A nanobody against dolichyl-phosphate beta-glucosyltransferase

A tyrosine sits in a surface loop of dolichyl-phosphate beta-glucosyltransferase from Acidobacteriota, near a valine-rich strand and a charged helix. This patch is the site studied here. All structures and outcomes are computed predictions, and none comes from an experiment.

The target, possibly one domain of the enzyme: MHSPRLSVVIPAFNEAGRLPQTLERIAAYLTAKAELLPAEVVVVNDGSTDATAAVASAWQPPPGLSLVLHSLPQNRGKGAAVRAGLALASGELVLITDADLATPIEELEKLLPYANAVACGSRAVDRRLIFKKQPFLRDRLGRAFNVALRLLGLTQLRDTQCGFKLLPGALARELSAELTFDGFIYDVELLTRAQRRGFAVVEVPVRWAHVEASRVKPLRDGLAMLADALRLRLKLWREGPKACRKGEKRG

The starting nanobody: QVQLVESGGGLAKPGGSLRLSCVATGTISSIHSMGWYRQAPGKDRELVAEILSSGRAMYADSVKGRFTISRDDAKNAVYLQMSDLKSEDTAVYYCNIWLVRRRGLTILFDEYWGQGTRVTVSS

In silico complex, binder last:
Amino acid sequence: MHSPRLSVVIPAFNEAGRLPQTLERIAAYLTAKAELLPAEVVVVNDGSTDATAAVASAWQPPPGLSLVLHSLPQNRGKGAAVRAGLALASGELVLITDADLATPIEELEKLLPYANAVACGSRAVDRRLIFKKQPFLRDRLGRAFNVALRLLGLTQLRDTQCGFKLLPGALARELSAELTFDGFIYDVELLTRAQRRGFAVVEVPVRWAHVEASRVKPLRDGLAMLADALRLRLKLWREGPKACRKGEKRG
Amino acid sequence: QVQLVESGGGLAKPGGSLRLSCVATGTISSIHSMGWYRQAPGKDRELVAEILSSGRAMYADSVKGRFTISRDDAKNAVYLQMSDLKSEDTAVYYCNIWLVRRRGLTILFDEYWGQGTRVTVSS
Repeated sequence: MHSPRLSVVIPAFNEAGRLPQTLERIAAYLTAKAELLPAEVVVVNDGSTDATAAVASAWQPPPGLSLVLHSLPQNRGKGAAVRAGLALASGELVLITDADLATPIEELEKLLPYANAVACGSRAVDRRLIFKKQPFLRDRLGRAFNVALRLLGLTQLRDTQCGFKLLPGALARELSAELTFDGFIYDVELLTRAQRRGFAVVEVPVRWAHVEASRVKPLRDGLAMLADALRLRLKLWREGPKACRKGEKRG
Repeated sequence: QVQLVESGGGLAKPGGSLRLSCVATGTISSIHSMGWYRQAPGKDRELVAEILSSGRAMYADSVKGRFTISRDDAKNAVYLQMSDLKSEDTAVYYCNIWLVRRRGLTILFDEYWGQGTRVTVSS
């Protein structure tokens, strides 16, 4: 069984209108990067109600790239789609990225020096990328949530929720068996479990090329995320300090 | 601590060239990236070019093919060779550096800025 150099995992829910352009941009970038080939694009259709699966299956990857398309029977959330994608990804490296490429694929260049760690794109480190985005209230709630995560001992990062993350393939596959949250807290669970395995987490400032309205309802979703953060903290506490294998990290 | 000193700005004619230099001094940890931004009057500061520790360069669309970024790691310096200058390139140009800071299993970056050097392109 061959191993790609890179797997690009794309969770998708009702992205039929954007996915074809996203796949072409990823293909254009990767075919110019021989060191990342062969690569696979793993599209996880999270139970879409539009033509997302059809447009994905119609894509003809150029030489050096392959497509893995997996459909969940119903919408279960971004965390569920990512978990499924990590399980299917066979690459030596795995990149998680959003179907809208709000972070341009070219930003992968900034993460590659940290490929032995979990490298997370971050919008919060260079906020100049968010030029005319969220209202004052949403920004404040996001900061308050990050403080809550820090108080719970779940992160030291400023932005845990950017959908652009690069990690070792072996780690990605192990995490796919451990991740339990389907909703927006999945990012925090992924990073926390990676660190418990001894992997470093790197917060890398990235440019955000698209400014799109969030589908998140600030107050309601914020409370749900806080509840999930508490559940995650308790889950990790019940599992004990070393529930996972010792990390394979060499430093 | 860390200081960035920019030089090389000034007046140029359309079609002309300038070379900007920026040298980082002080206690310099590992460098994640170095770059150049610009701010025209009445506009927001925008990325012009960025170069990673790997040597990989990234450019704004408006300057691709005309500007070249390079770095000299021995001097902790970054350069911007600007060619085929246009009036819309008139701006204050700022040097930027991101340094690595390690805290256990968390790796963060600190951003530093220069004071800016003015570039004016006019007949």

Numbering is sequential along each chain, rather than by an antibody scheme. Each mutant is made from, and compared with, the incumbent, the best design so far.

Tyrosine in place of the binder's Phe109, in CDR3, is predicted to weaken binding greatly. Phenylalanine rests on the target's Tyr114 and on the strand from Val202 to Pro205, whereas the mutant has no reliable pose. The added hydroxyl may be hard to accommodate on this largely nonpolar surface.

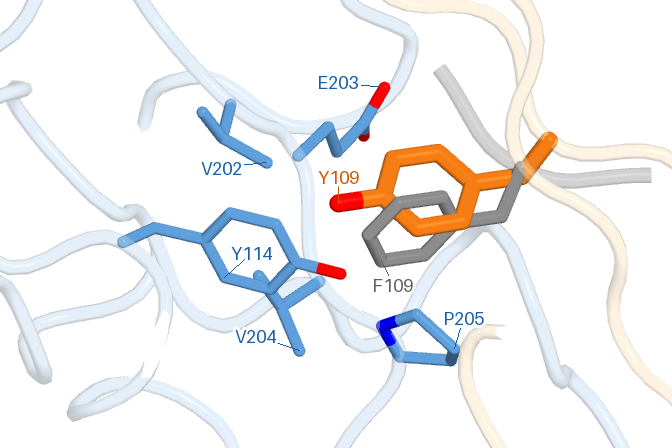
Tyrosine for Phe109, laid onto the earlier pose by target Tyr114 and Val202 to Pro205, with the old side chain gray, the new one orange and target residues blue. Throughout, dashed lines are the polar contacts of just the one model drawn; the text goes by what most predictions agree on, which may be fewer bonds.

With isoleucine in place of Thr106 in CDR3, predicted binding falls sharply. Threonine hydrogen-bonds to the target's Gln156 and Gln195. Isoleucine is also branched but has no hydroxyl, which may explain why the mutant cannot be placed with confidence.

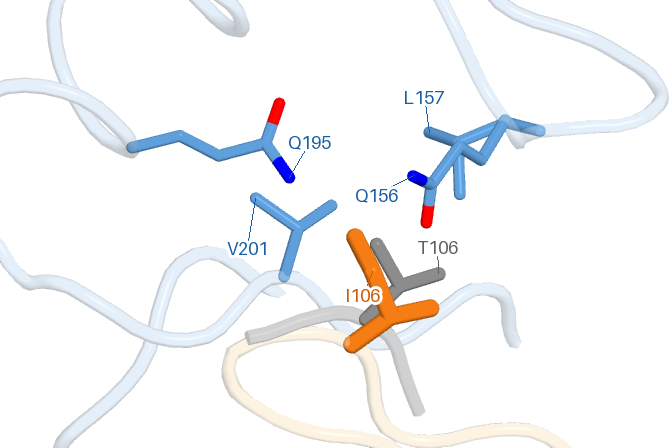
Isoleucine for Thr106, with target Gln156, Leu157, Gln195 and Val201.

Aspartate in place of the binder's Phe109 is predicted to weaken binding severely, and no dependable pose emerges. It would remove the ring's packing and bring a negative charge against the target's valines and near Glu203, both probably costly.

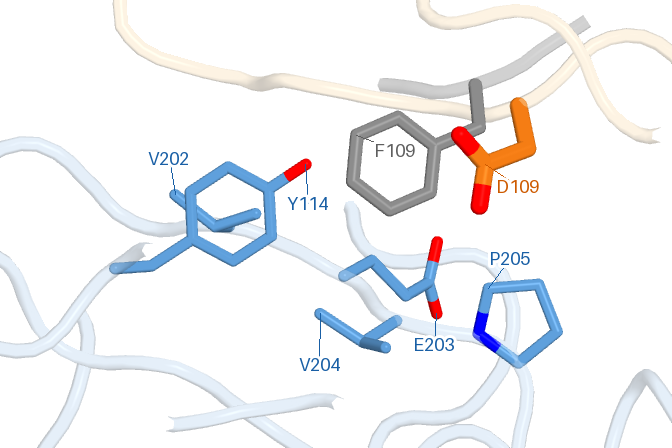
Aspartate for Phe109, with target Tyr114 and Val202 to Pro205.

Histidine in place of Leu52 in CDR2, together with tyrosine in place of Arg101 in CDR3, is predicted to weaken binding greatly. Leucine lies against the target's helical Glu109 and Lys110, while arginine sits near the like charge of target Arg158. Any relief of that repulsion is not enough, but with the pose uncertain, neither substitution can be blamed alone.

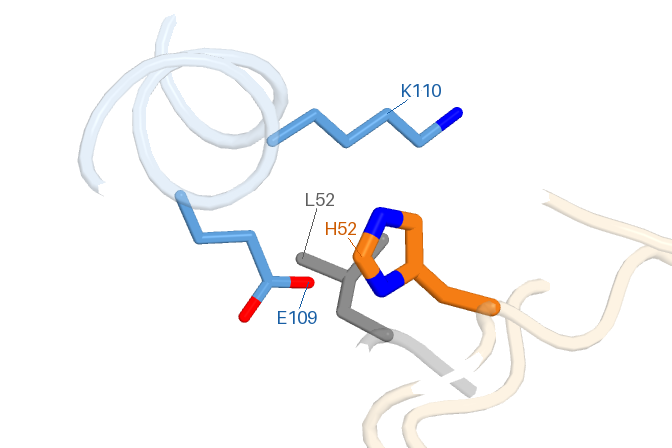
Histidine for Leu52, with target Glu109 and Lys110.

Tryptophan in place of Met58 in CDR2 weakens predicted binding. Methionine leans on the target's Lys110, and the mutant finds no convincing pose. The double ring may be too bulky for the space beside the helix, and the starting design remains the incumbent.

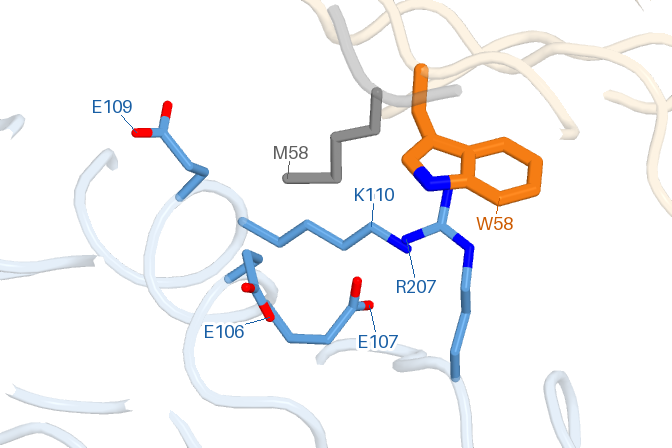
Tryptophan for Met58, with target Glu106, Glu107, Glu109, Lys110 and Arg207.

Proline in place of Val100 in CDR3 is predicted to strengthen binding. Valine only grazes the target's Tyr114, and proline makes no lasting contact. Elsewhere, the binder's Arg56 is no longer close to the like charge of target Lys33, and Met58 loosens from target Lys110. Direct contact does not explain the gain, though proline may stiffen the loop in a useful shape. This mutant becomes the incumbent.

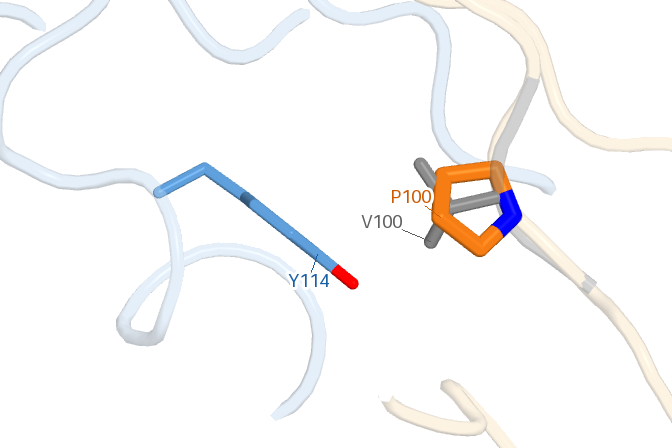
Proline for Val100, with target Tyr114.

Phenylalanine in place of the binder's Met58 leaves predicted binding about the same. Both side chains merely brush the target's Lys110, and the binder's Arg56 is again near target Lys33. A single ring seems to fit without adding anything, and the incumbent stands.

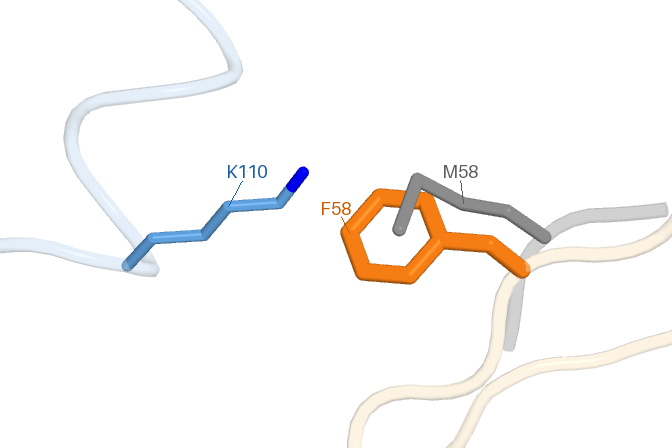
Phenylalanine for Met58, with target Lys110.

Methionine in place of His32 in CDR1, with histidine in place of Trp98 in CDR3, makes little difference to predicted binding. Position 32 trades its hydrogen bond and packing with the target's Tyr114 for contact with Val204 and Pro205. Position 98 moves from target Val125 and Asp126 to Pro205, the binder's Phe109 leaves target Glu203, and its Arg56 again nears target Lys33. Gains and losses may cancel, and neither substitution is kept.

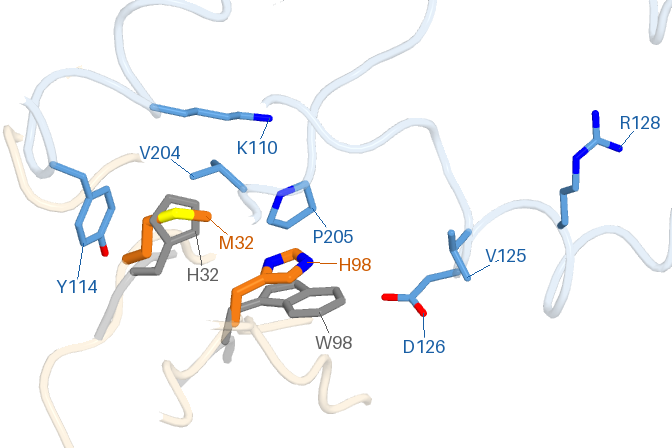
Methionine for His32 and histidine for Trp98, with target Lys110, Tyr114, Val125, Asp126, Arg128, Val204 and Pro205.

Phenylalanine in place of Leu105 and leucine in place of Ile107, both in CDR3, are predicted to weaken binding markedly. The original residues pair through backbone hydrogen bonds with the target's Val201 and Glu203, like an added strand of a sheet. Leu105 also nestles against target Gln195, Gly198 and Ala200, and Ile107 against Val202. The mutant has no trustworthy pose, perhaps because the ring crowds the site or because leucine favors a strand less than isoleucine does.

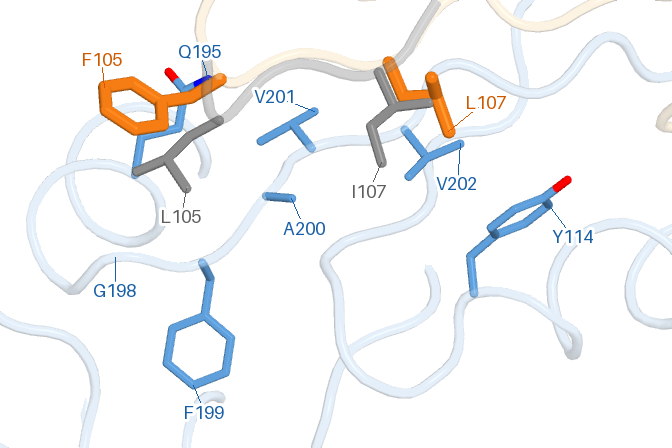
Phenylalanine for Leu105 and leucine for Ile107, with target Tyr114, Gln195 and Gly198 to Val202.

Phenylalanine in place of the binder's Met58, now with leucine in place of its Phe109, is predicted to strengthen binding greatly. Phe58 settles against the target's Lys110. The old ring at 109 spans target Tyr114 and Val202 to Val204, whereas leucine sits on Val204 and Pro205. The binder's Ile107 gains contact with target Ala200, although Thr106 loses its hydrogen bond to target Gln156 and Asp110 its salt bridge to target Arg158.

Since Phe58 alone changed little, the gain probably comes from leucine, by itself or in concert with Phe58. A smaller nonpolar side chain may let the loop seat better along the strand. Both substitutions enter the incumbent.

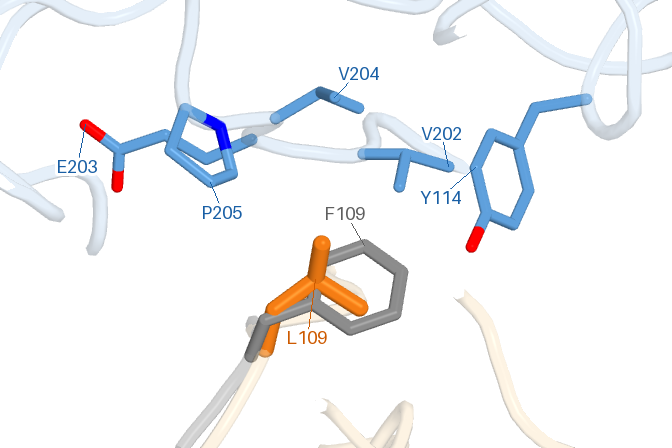
Leucine for Phe109, with target Tyr114 and Val202 to Pro205.

Predicted binding is essentially unchanged by serine in place of Arg102 and valine in place of Ile107, both in CDR3. Arginine only skims the target's Ala200, and serine has no steady partner. Valine loses contact with Ala200 but keeps the packing on target Val202 and the backbone bonds to Val201 and Glu203. Like isoleucine, it branches at the beta carbon, which likely preserves the strand. The incumbent is retained.

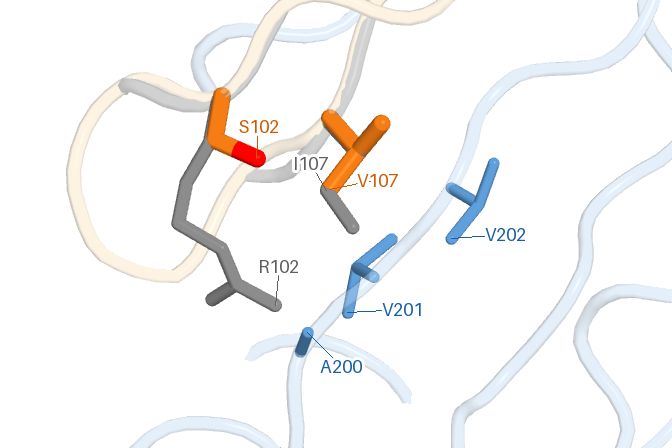
Valine for Ile107 and serine for Arg102, with target Ala200, Val201 and Val202.

Tyrosine in place of Arg56 in CDR2 is predicted to strengthen binding. Both residues lie against the target's Glu109, but tyrosine brings no positive charge near target Lys33, a plausible source of the gain. The binder's Glu50 also regains a salt bridge with target Lys110, while Trp98 and Trp113 regain packing on target Pro205 and Arg128, respectively. Tyr56 is carried forward.

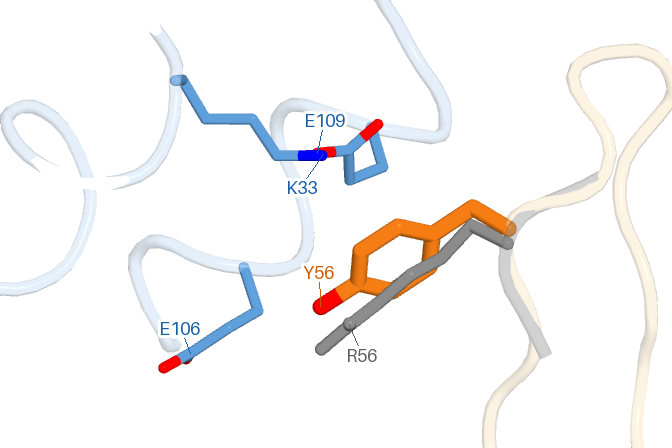
Tyrosine for Arg56, with target Lys33, Glu106 and Glu109.

Phenylalanine in place of Leu108 in CDR3 has no clear effect on predicted binding. Leucine lightly touches the target's Gln156, Leu157 and Glu203, and the ring rests on Gln156. That firmer contact apparently adds little, so leucine stays.

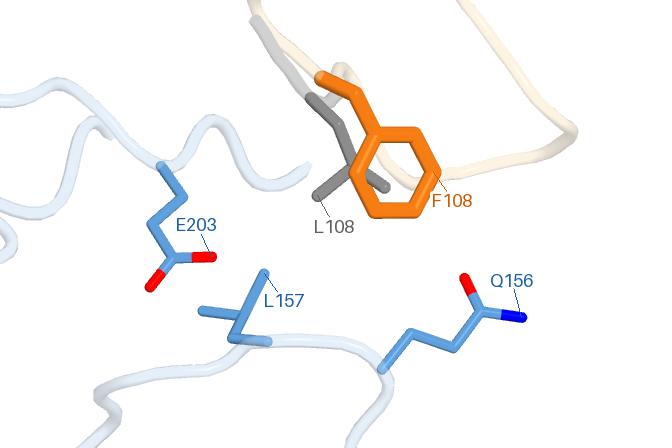
Phenylalanine for Leu108, with target Gln156, Leu157 and Glu203.

Glycine in place of the binder's Leu52, with proline in place of its Ile107, is predicted to weaken binding drastically. Glycine has no side chain to lay on the target's Glu109 and Lys110, and proline lacks the amide hydrogen needed for full pairing with Val201 and Glu203. Either could account for the absence of a credible pose.

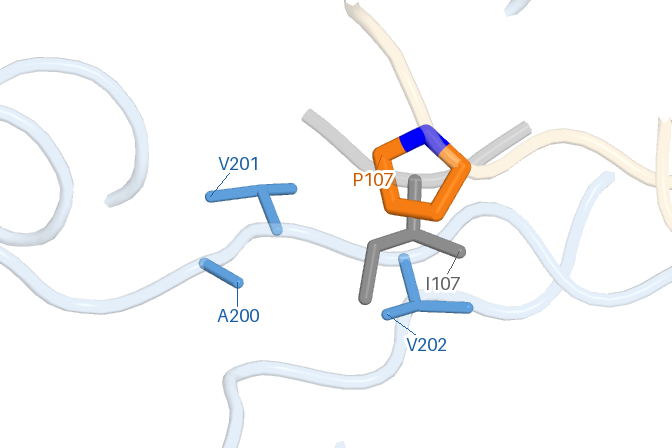
Proline for Ile107, with target Ala200, Val201 and Val202.

The best design overall carries Tyr56, Phe58, Pro100 and Leu109. Its modelled interface is confident, and it is predicted to bind far more strongly than the start.

The final sequence: QVQLVESGGGLAKPGGSLRLSCVATGTISSIHSMGWYRQAPGKDRELVAEILSSGYAFYADSVKGRFTISRDDAKNAVYLQMSDLKSEDTAVYYCNIWLPRRRGLTILLDEYWGQGTRVTVSS

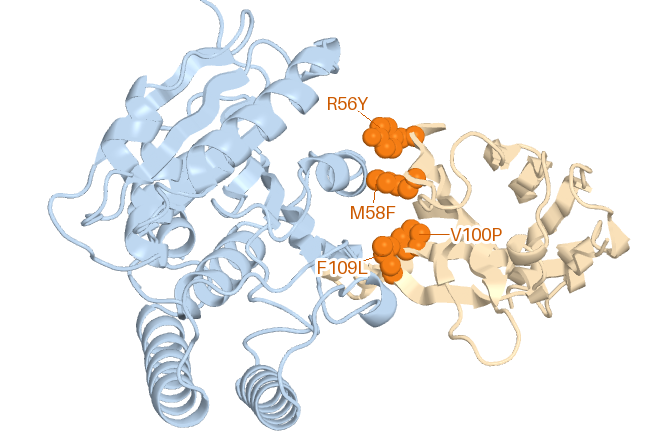
The final complex, with the target pale blue, the binder pale orange and the side chains that differ from the start as orange spheres.

The predictions favor a CDR3 that pairs with the target's Val201 to Glu203 strand, using leucine at binder position 105, threonine's hydroxyl at 106 to reach target Gln195, and isoleucine or valine at 107. Position 109 suits a compact nonpolar side chain on target Val204 and Pro205, and proline helps at 100. Against the target's helix, the favored CDR2 has Glu50 opposite Lys110, leucine at 52, neutral tyrosine at 56 and phenylalanine at 58. The binder's His32 on target Tyr114 and Trp98 on Val125, Asp126 and Pro205 appear replaceable as a pair, while its Tyr37, Glu111 and Trp113 meet target Arg128, contacts left untested.

The predictions disfavor tyrosine or aspartate at binder position 109, isoleucine at 106, tryptophan at 58 and, probably, positive charge near target Lys33. Replacing Leu52 or Leu105, or putting leucine or proline at 107, also looks risky, though that evidence comes only from double mutants.